Mutating an antibody Fv against an archaeal DUF504 protein

An arginine projects from a loop of the target, a DUF504 domain-containing protein from Archaea, and meets both chains of an antibody Fv. Every structure and change in binding described here is a computed prediction, not a measurement.

Target: MKNPKTARDTLLKIFWVMGSLSDVIIEILHRGAPGDVKRIRGEDIRRVGKHWLETYSSSDIPYHRVLRIYYKGKLVFSRLKDDIVVDINELLRKDSEDP

Starting Fv: VH: EVQLVESGGGLVQPGGSLRLSCAASGFDFIISYMNWVRQAPGKGLEWVGEISPELDFYTTHYAESVKGRFTISRDDSKNSLYLQMNSLKTEDTAVYYCARAGSGITYSGGKITYRAPWGQGTTVTVSS VL: DIVMTQTPLSLSVTPGQPASISCKSSQSLLGSDGNIYLNWVLQKPGQSPQRLIYEASKRDSGVPDRFSGSGSGTDFTLKISRVEAEDVGVYYCMQILQGTTFGQGTKLEIK

Co-folded model of the target and the binder:
Amino acid sequence: MKNPKTARDTLLKIFWVMGSLSDVIIEILHRGAPGDVKRIRGEDIRRVGKHWLETYSSSDIPYHRVLRIYYKGKLVFSRLKDDIVVDINELLRKDSEDP
Amino acid sequence: EVQLVESGGGLVQPGGSLRLSCAASGFDFIISYMNWVRQAPGKGLEWVGEISPELDFYTTHYAESVKGRFTISRDDSKNSLYLQMNSLKTEDTAVYYCARAGSGITYSGGKITYRAPWGQGTTVTVSS
Amino acid sequence: DIVMTQTPLSLSVTPGQPASISCKSSQSLLGSDGNIYLNWVLQKPGQSPQRLIYEASKRDSGVPDRFSGSGSGTDFTLKISRVEAEDVGVYYCMQILQGTTFGQGTKLEIK
Repeated sequence: MKNPKTARDTLLKIFWVMGSLSDVIIEILHRGAPGDVKRIRGEDIRRVGKHWLETYSSSDIPYHRVLRIYYKGKLVFSRLKDDIVVDINELLRKDSEDP
Repeated sequence: EVQLVESGGGLVQPGGSLRLSCAASGFDFIISYMNWVRQAPGKGLEWVGEISPELDFYTTHYAESVKGRFTISRDDSKNSLYLQMNSLKTEDTAVYYCARAGSGITYSGGKITYRAPWGQGTTVTVSS
Repeated sequence: DIVMTQTPLSLSVTPGQPASISCKSSQSLLGSDGNIYLNWVLQKPGQSPQRLIYEASKRDSGVPDRFSGSGSGTDFTLKISRVEAEDVGVYYCMQILQGTTFGQGTKLEIK
């Protein structure tokens, strides 16, 4: 199974397999926050839309601003080439087999 | 620890050019919105311009007072920010700081450290 | 350009007493994303400026809780509940919604 290449595909894969994003943390570029990064909990995501993430907090997040995605504390998506990314497909296969 | 070190200031005549550099360390420079800010002698702070990260398309913005004369660039492989200043005027005389948009106070060793999220500055003097 | 107006331009405060600085913007600093693009910066004597507050009310990491920011729209306030000697310097409000603009600065001194 091929690892998702985009932030959107990564989130859709998690949602498809697990039924929720509750174990997800998303780091986004956010001009002016400490380090220009803001953390968004998966619980705040209402919908993984075509062009942006819709949130319950009323802010829509374009996918190009998504820097990193963590699933259960493990980095599964990053736009930074020096980051070491864990294969999301292996994590999801393990979790779906042990409900 | 976060460090920003400006260099390249000096004395230059009106109409001249000067290039400032800012060496960055201790943070993820490649995701940072980087800024130049200046302070004329005895005056308050004045923003000069900003360059966004590559992920936000390296978009630049400038204060009206410098637009068309100053150019901001960055080299992410060297963690360096640059300000090319052309057609300098006497009112450009100032201490020039580089800063992150997300600058803040660094907490280190259980105490507040006021070591700069901004650099210490480099002085540009434009005078005949 | 968004104009930022600070009052007062100077304060002289007895240690342990509160201080309050007002900042008004010429237009709302509420972004379309729902965030408020107002920062507070302190420049201590002989030092580079350092940010204290972002998004009008959020303290940067390590900033003492005696500093608090409030406001929305166009009216903003920085409060220091008990002024200490190390709080002296010049305080600036700054907007980052549309470029960046600083207020004139408020010089805080100890009596």

Binder residues are marked HC (heavy chain) or LC (light chain), and numbering runs sequentially along each chain. At the start, target R31 forms a salt bridge with HC E50, rests against HC Y33 and hydrogen-bonds to the backbone of LC I96. Each variant is built on and compared with the working design, the best one so far.

Is the LC G99L variant predicted to gain or lose affinity for the target?

Prediction: It gains affinity. Glycine and leucine alike only graze target R31 from this CDR-L3 position. The new contacts lie elsewhere: HC R100 forms a salt bridge with target D36, HC I105 settles against target G35, and LC Y37 hydrogen-bonds to target H30. Replacing a flexible glycine may steady the loop and its neighbours. LC G99L enters the working design.

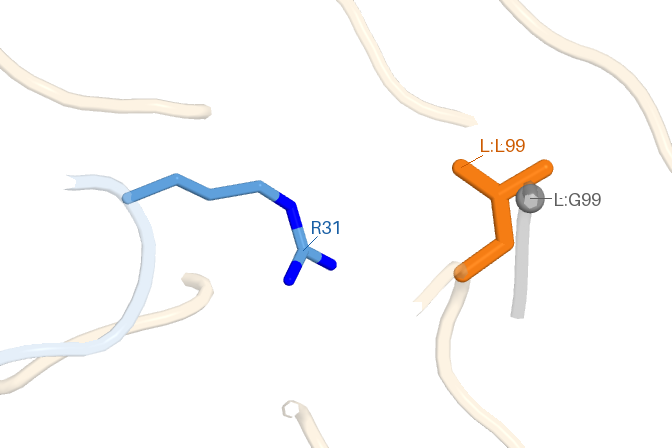
LC G99L beside target R31, with the old side chain gray, the new one orange and the target blue. In every panel, a dashed line is a polar contact in that particular model; the text follows the consensus of the predictions, so the two can differ.

Is LC L99Y expected to compromise binding relative to the working design?

Prediction: No, it matches it. Where leucine brushes target R31, tyrosine makes a backbone hydrogen bond to it, but LC Q98 loses its own. One bond apparently replaces another, and leucine stays.

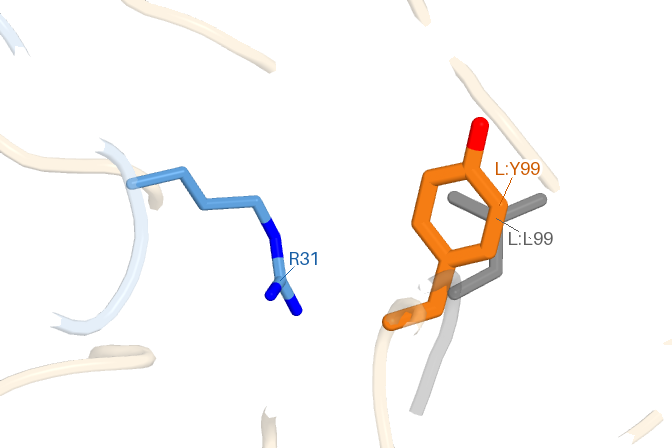
LC L99Y with target R31.

Does HC L55I/G102T bring about stronger predicted binding?

Prediction: No, binding weakens. In CDR-H2, residue 55 keeps target L29 but trades target R79 for H64 and R65. In CDR-H3, threonine presses against target G32 and A33, which glycine only skims. Despite added packing elsewhere, the fit may be strained, though neither mutation can be singled out.

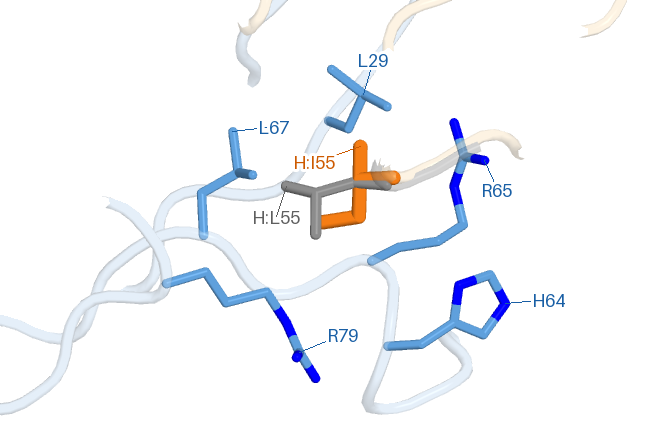
HC L55I with target L29, H64, R65, L67 and R79.

How does predicted affinity change with LC L99F?

Prediction: It holds steady. Like tyrosine, phenylalanine takes over the backbone hydrogen bond to target R31 from LC Q98. Three large side chains fare alike here, suggesting that replacing glycine matters more than the exact shape of the replacement. Leucine is retained.

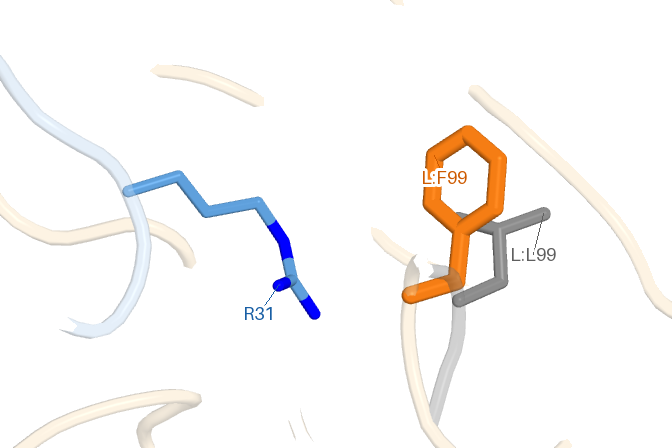
LC L99F with target R31.

Does HC F57G make the modelled binder–target association less stable?

Prediction: No, stability is about the same. The CDR-H2 phenylalanine lies against target H64, whereas glycine makes no lasting contact. HC D28 gains a salt bridge with target R68 as HC R100 loses one with target D36. The ring seems dispensable, but the working design keeps it.

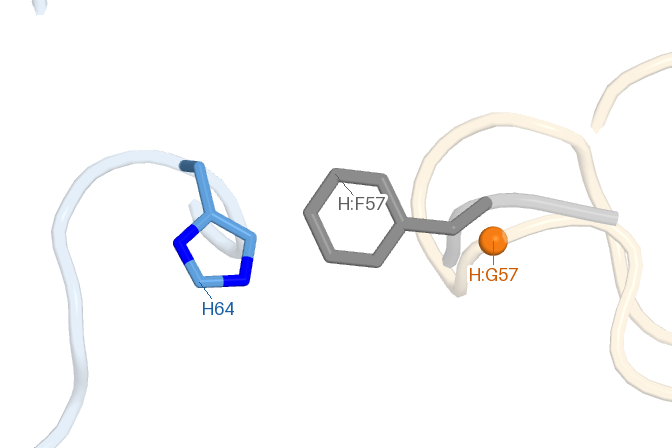
HC F57G with target H64.

Does the LC Q98E/T100W variant gain or lose predicted affinity?

Prediction: It loses affinity. Beforehand, the LC Q98 backbone hydrogen-bonds to target R31 and LC T100 lightly touches it. Neither replacement holds a contact, and LC I96 also loses its backbone bond to the arginine. The pair probably disturbs the way CDR-L3 presents its backbone carbonyls.

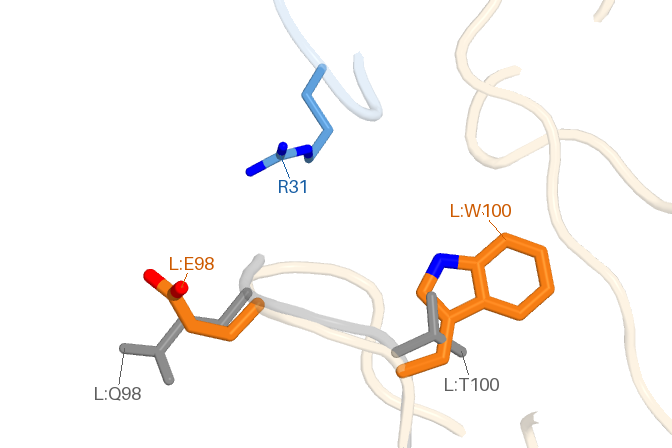
LC Q98E/T100W with target R31.

Does HC A101W/LC I96V compromise predicted binding?

Prediction: Yes, severely. Alanine in CDR-H3 sits against target R31, while isoleucine in CDR-L3 bonds to it through the backbone and touches target G32. Their replacements make only glancing contacts, and packing on target G32 and G35 is lost elsewhere. Tryptophan may be too bulky here, although its effect cannot be separated from valine's.

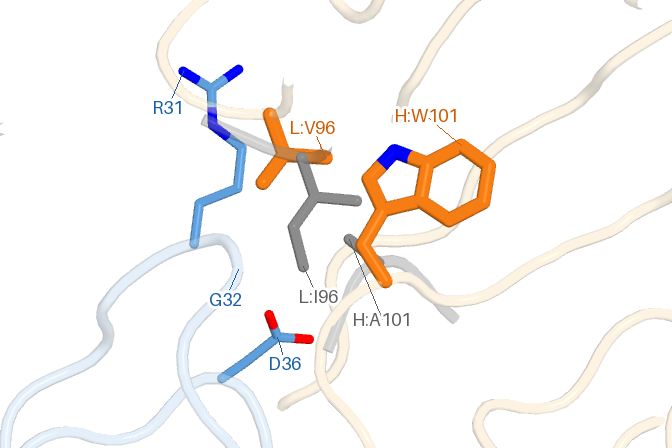
HC A101W/LC I96V with target R31, G32 and D36.

Is HC S103Y/LC E55A expected to bind more strongly than the working design?

Prediction: No, the two are about level. HC residue 103 keeps its backbone-to-backbone hydrogen bond with target G35, a bond that needs no particular side chain. Alanine in CDR-L2 gives up glutamate's contact with target P34, and HC Y33 loses its backbone bond to target D36, with no evident net cost. Neither mutation is kept.

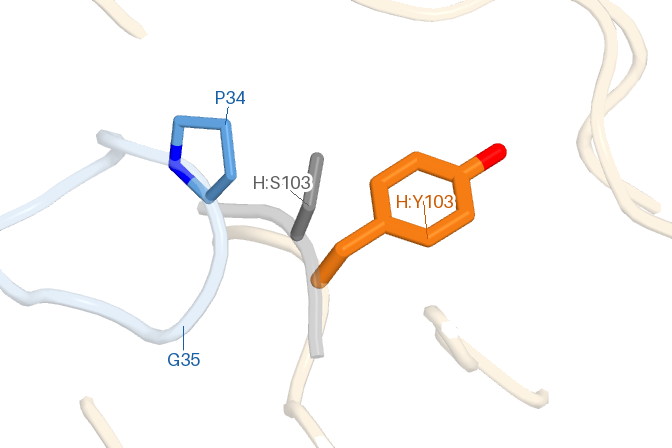
HC S103Y with target P34 and G35.

What happens to predicted affinity with LC T100R?

Prediction: It falls. Threonine only brushes target R31, and arginine puts a second positive charge close to it, so repulsion is a likely cause. Contacts with target G35, D36 and K38 also disappear, and new ones with target H30 and P34 apparently do not compensate.

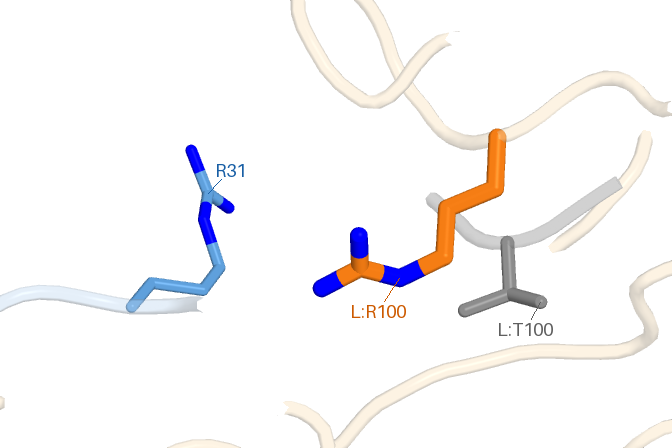
LC T100R with target R31.

Does HC Y33Q destabilize the modelled association?

Prediction: Yes, it becomes far less stable. This CDR-H1 tyrosine lies against target R31 and D36, and its backbone hydrogen-bonds to the latter. With glutamine, the binder cannot be placed reliably, so its new contacts are unknown. An aromatic ring suits arginine's flat, charged group, and glutamine probably cannot supply the same surface.

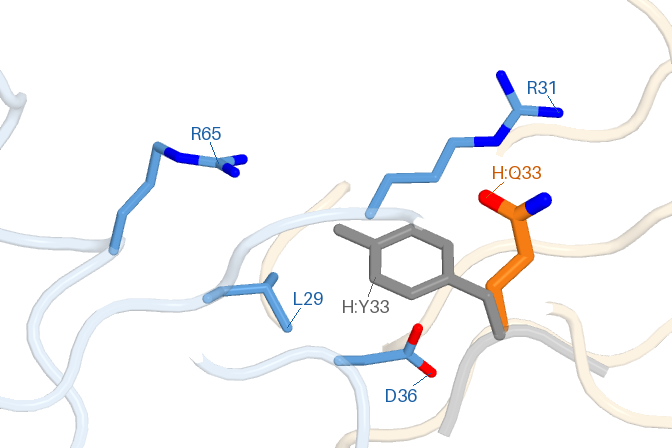
HC Y33Q with target L29, R31, D36 and R65.

Is the HC A101V variant predicted to gain or lose affinity?

Prediction: Neither; affinity is essentially unchanged. Alanine touches target R31, while valine has no persistent target contact. That touch seems to contribute little, so its loss alone is unlikely to explain the earlier variant containing HC A101W. Alanine stays.

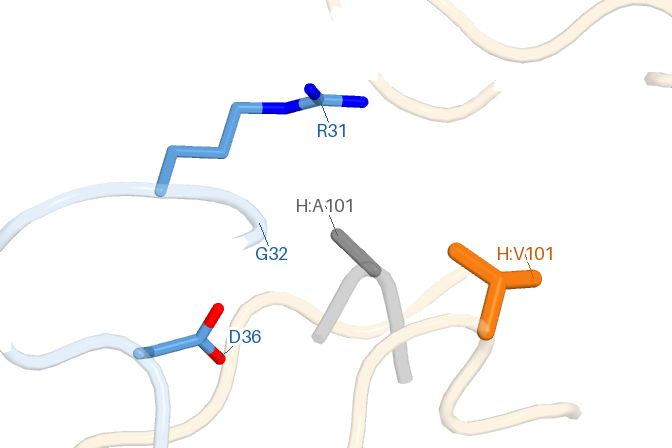
HC A101V with target R31, G32 and D36.

Is HC S32D expected to compromise binding?

Prediction: Yes, by a large margin. Serine in CDR-H1 sits just within reach of target D36, and the aspartate variant yields no trustworthy arrangement of the complex. Repulsion between two carboxylates is plausible, but there are no new contacts to confirm it.

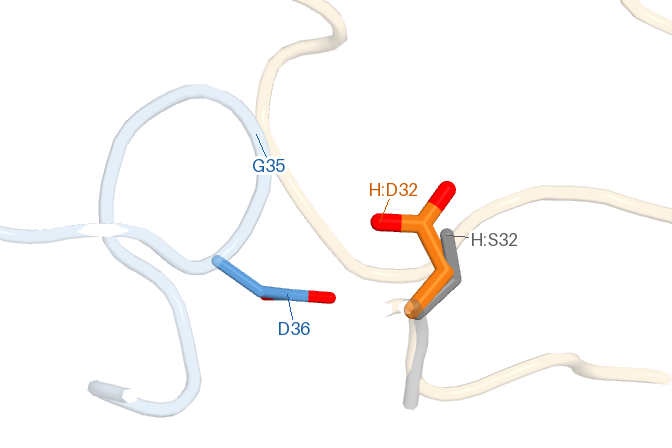
HC S32D with target G35 and D36.

Does HC G102F/LC D33A strengthen predicted binding?

Prediction: No, binding weakens. Phenylalanine covers target G32, A33 and P34, on a loop that glycine scarcely meets, while alanine in CDR-L1 loosens aspartate's contact with target K38. The HC R100 salt bridge and HC I105 packing are lost. Both variants that enlarge HC G102 fare worse, hinting at limited room, but each carries a second mutation.

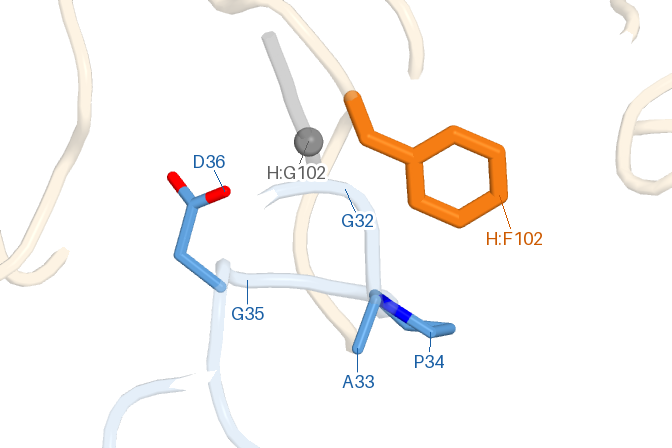
HC G102F with target G32, A33, P34, G35 and D36.

What change in predicted affinity results from LC I96L?

Prediction: Affinity holds steady. Leucine loses isoleucine's packing against target G32 but preserves the backbone hydrogen bond to target R31, which may be the more important contact. Among other gains and losses, the backbone bond with target G35 passes from HC S103 to HC G102. Isoleucine is retained.

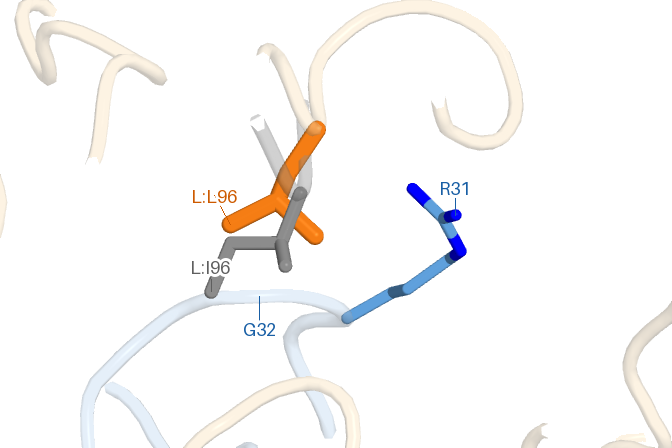
LC I96L with target R31 and G32.

Does LC G31D/N35R make the modelled association less stable?

Prediction: No, it becomes more stable. In CDR-L1, glycine has no regular partner, whereas aspartate hydrogen-bonds to target H30 and forms a salt bridge with target K38. Arginine lies against target P34, where asparagine only grazes target A33. Further contacts appear with target S58, H64 and L80. Charge pairing and added packing may both help, and the two mutations join the working design together.

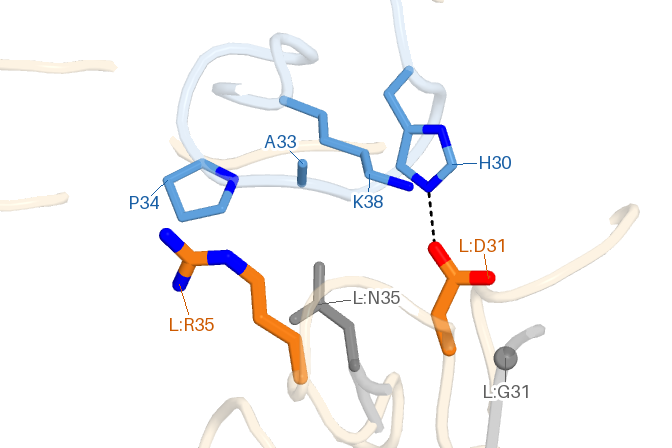
LC G31D/N35R with target H30, A33, P34 and K38.

Does the HC G104V variant gain or lose predicted affinity?

Prediction: It gains affinity. Neither glycine nor valine keeps in contact with the target, and packing against target S58 and L80 is lost elsewhere, so the contacts do not explain the result. A branched side chain might restrict CDR-H3 to a useful shape. HC G104V is carried forward.

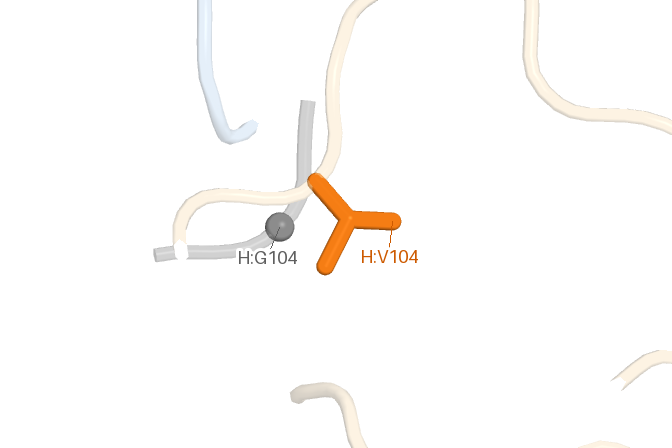
HC G104V, with no target residue near enough to draw.

Does HC D56Y compromise predicted binding relative to the working design?

Prediction: Yes, it does. Aspartate in CDR-H2 hydrogen-bonds to target H64. Tyrosine instead bonds to the backbone of target L29 and lies against target L29 and R65. Packing grows elsewhere too, but LC I96 and LC Q98 both lose their backbone bonds to target R31. The larger residue may shift the binder at their expense, and aspartate stays.

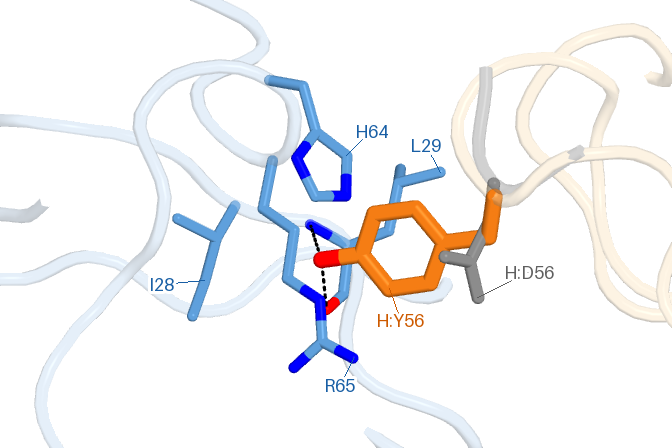
HC D56Y with target I28, L29, H64 and R65.

The best design overall combines HC G104V with LC G31D/N35R/G99L. It is predicted to bind far better than the start, and its interface is modelled with confidence.

Final Fv: VH: EVQLVESGGGLVQPGGSLRLSCAASGFDFIISYMNWVRQAPGKGLEWVGEISPELDFYTTHYAESVKGRFTISRDDSKNSLYLQMNSLKTEDTAVYYCARAGSVITYSGGKITYRAPWGQGTTVTVSS VL: DIVMTQTPLSLSVTPGQPASISCKSSQSLLDSDGRIYLNWVLQKPGQSPQRLIYEASKRDSGVPDRFSGSGSGTDFTLKISRVEAEDVGVYYCMQILQLTTFGQGTKLEIK

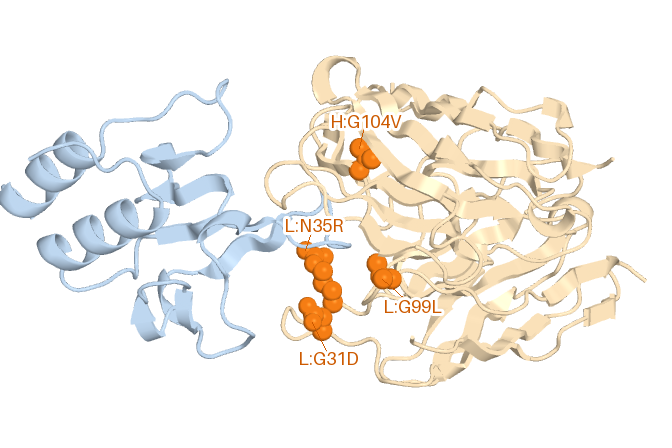
The final complex, with the target pale blue, the binder pale orange and side chains that differ from the start as orange spheres.

The predictions favor a binder that encloses the target loop from H30 to K38, centred on target R31. That arginine is met by an aromatic ring at HC Y33, a carboxylate at HC E50 and the backbones of LC I96 and LC Q98. Along the loop, HC R100 offers a positive charge to target D36, the HC S103 backbone bonds to target G35, and HC I105 and HC Y114 cover target P34. Beside it, hydrophobic HC I31 rests on target L29, L67 and L80.

They also favor leucine or an aromatic residue over glycine at LC 99, valine over glycine at HC 104, and aspartate at LC 31 together with arginine at LC 35. They argue against glutamine at HC 33, tyrosine at HC 56, and like charges near the target's, whether arginine at LC 100 or aspartate at HC 32. Tryptophan at HC 101 and larger residues at HC 102 are suspect, though seen only in paired mutations. Extra contacts alone do not ensure better predicted binding, and every variant that loses the LC I96 backbone bond to target R31 fares worse.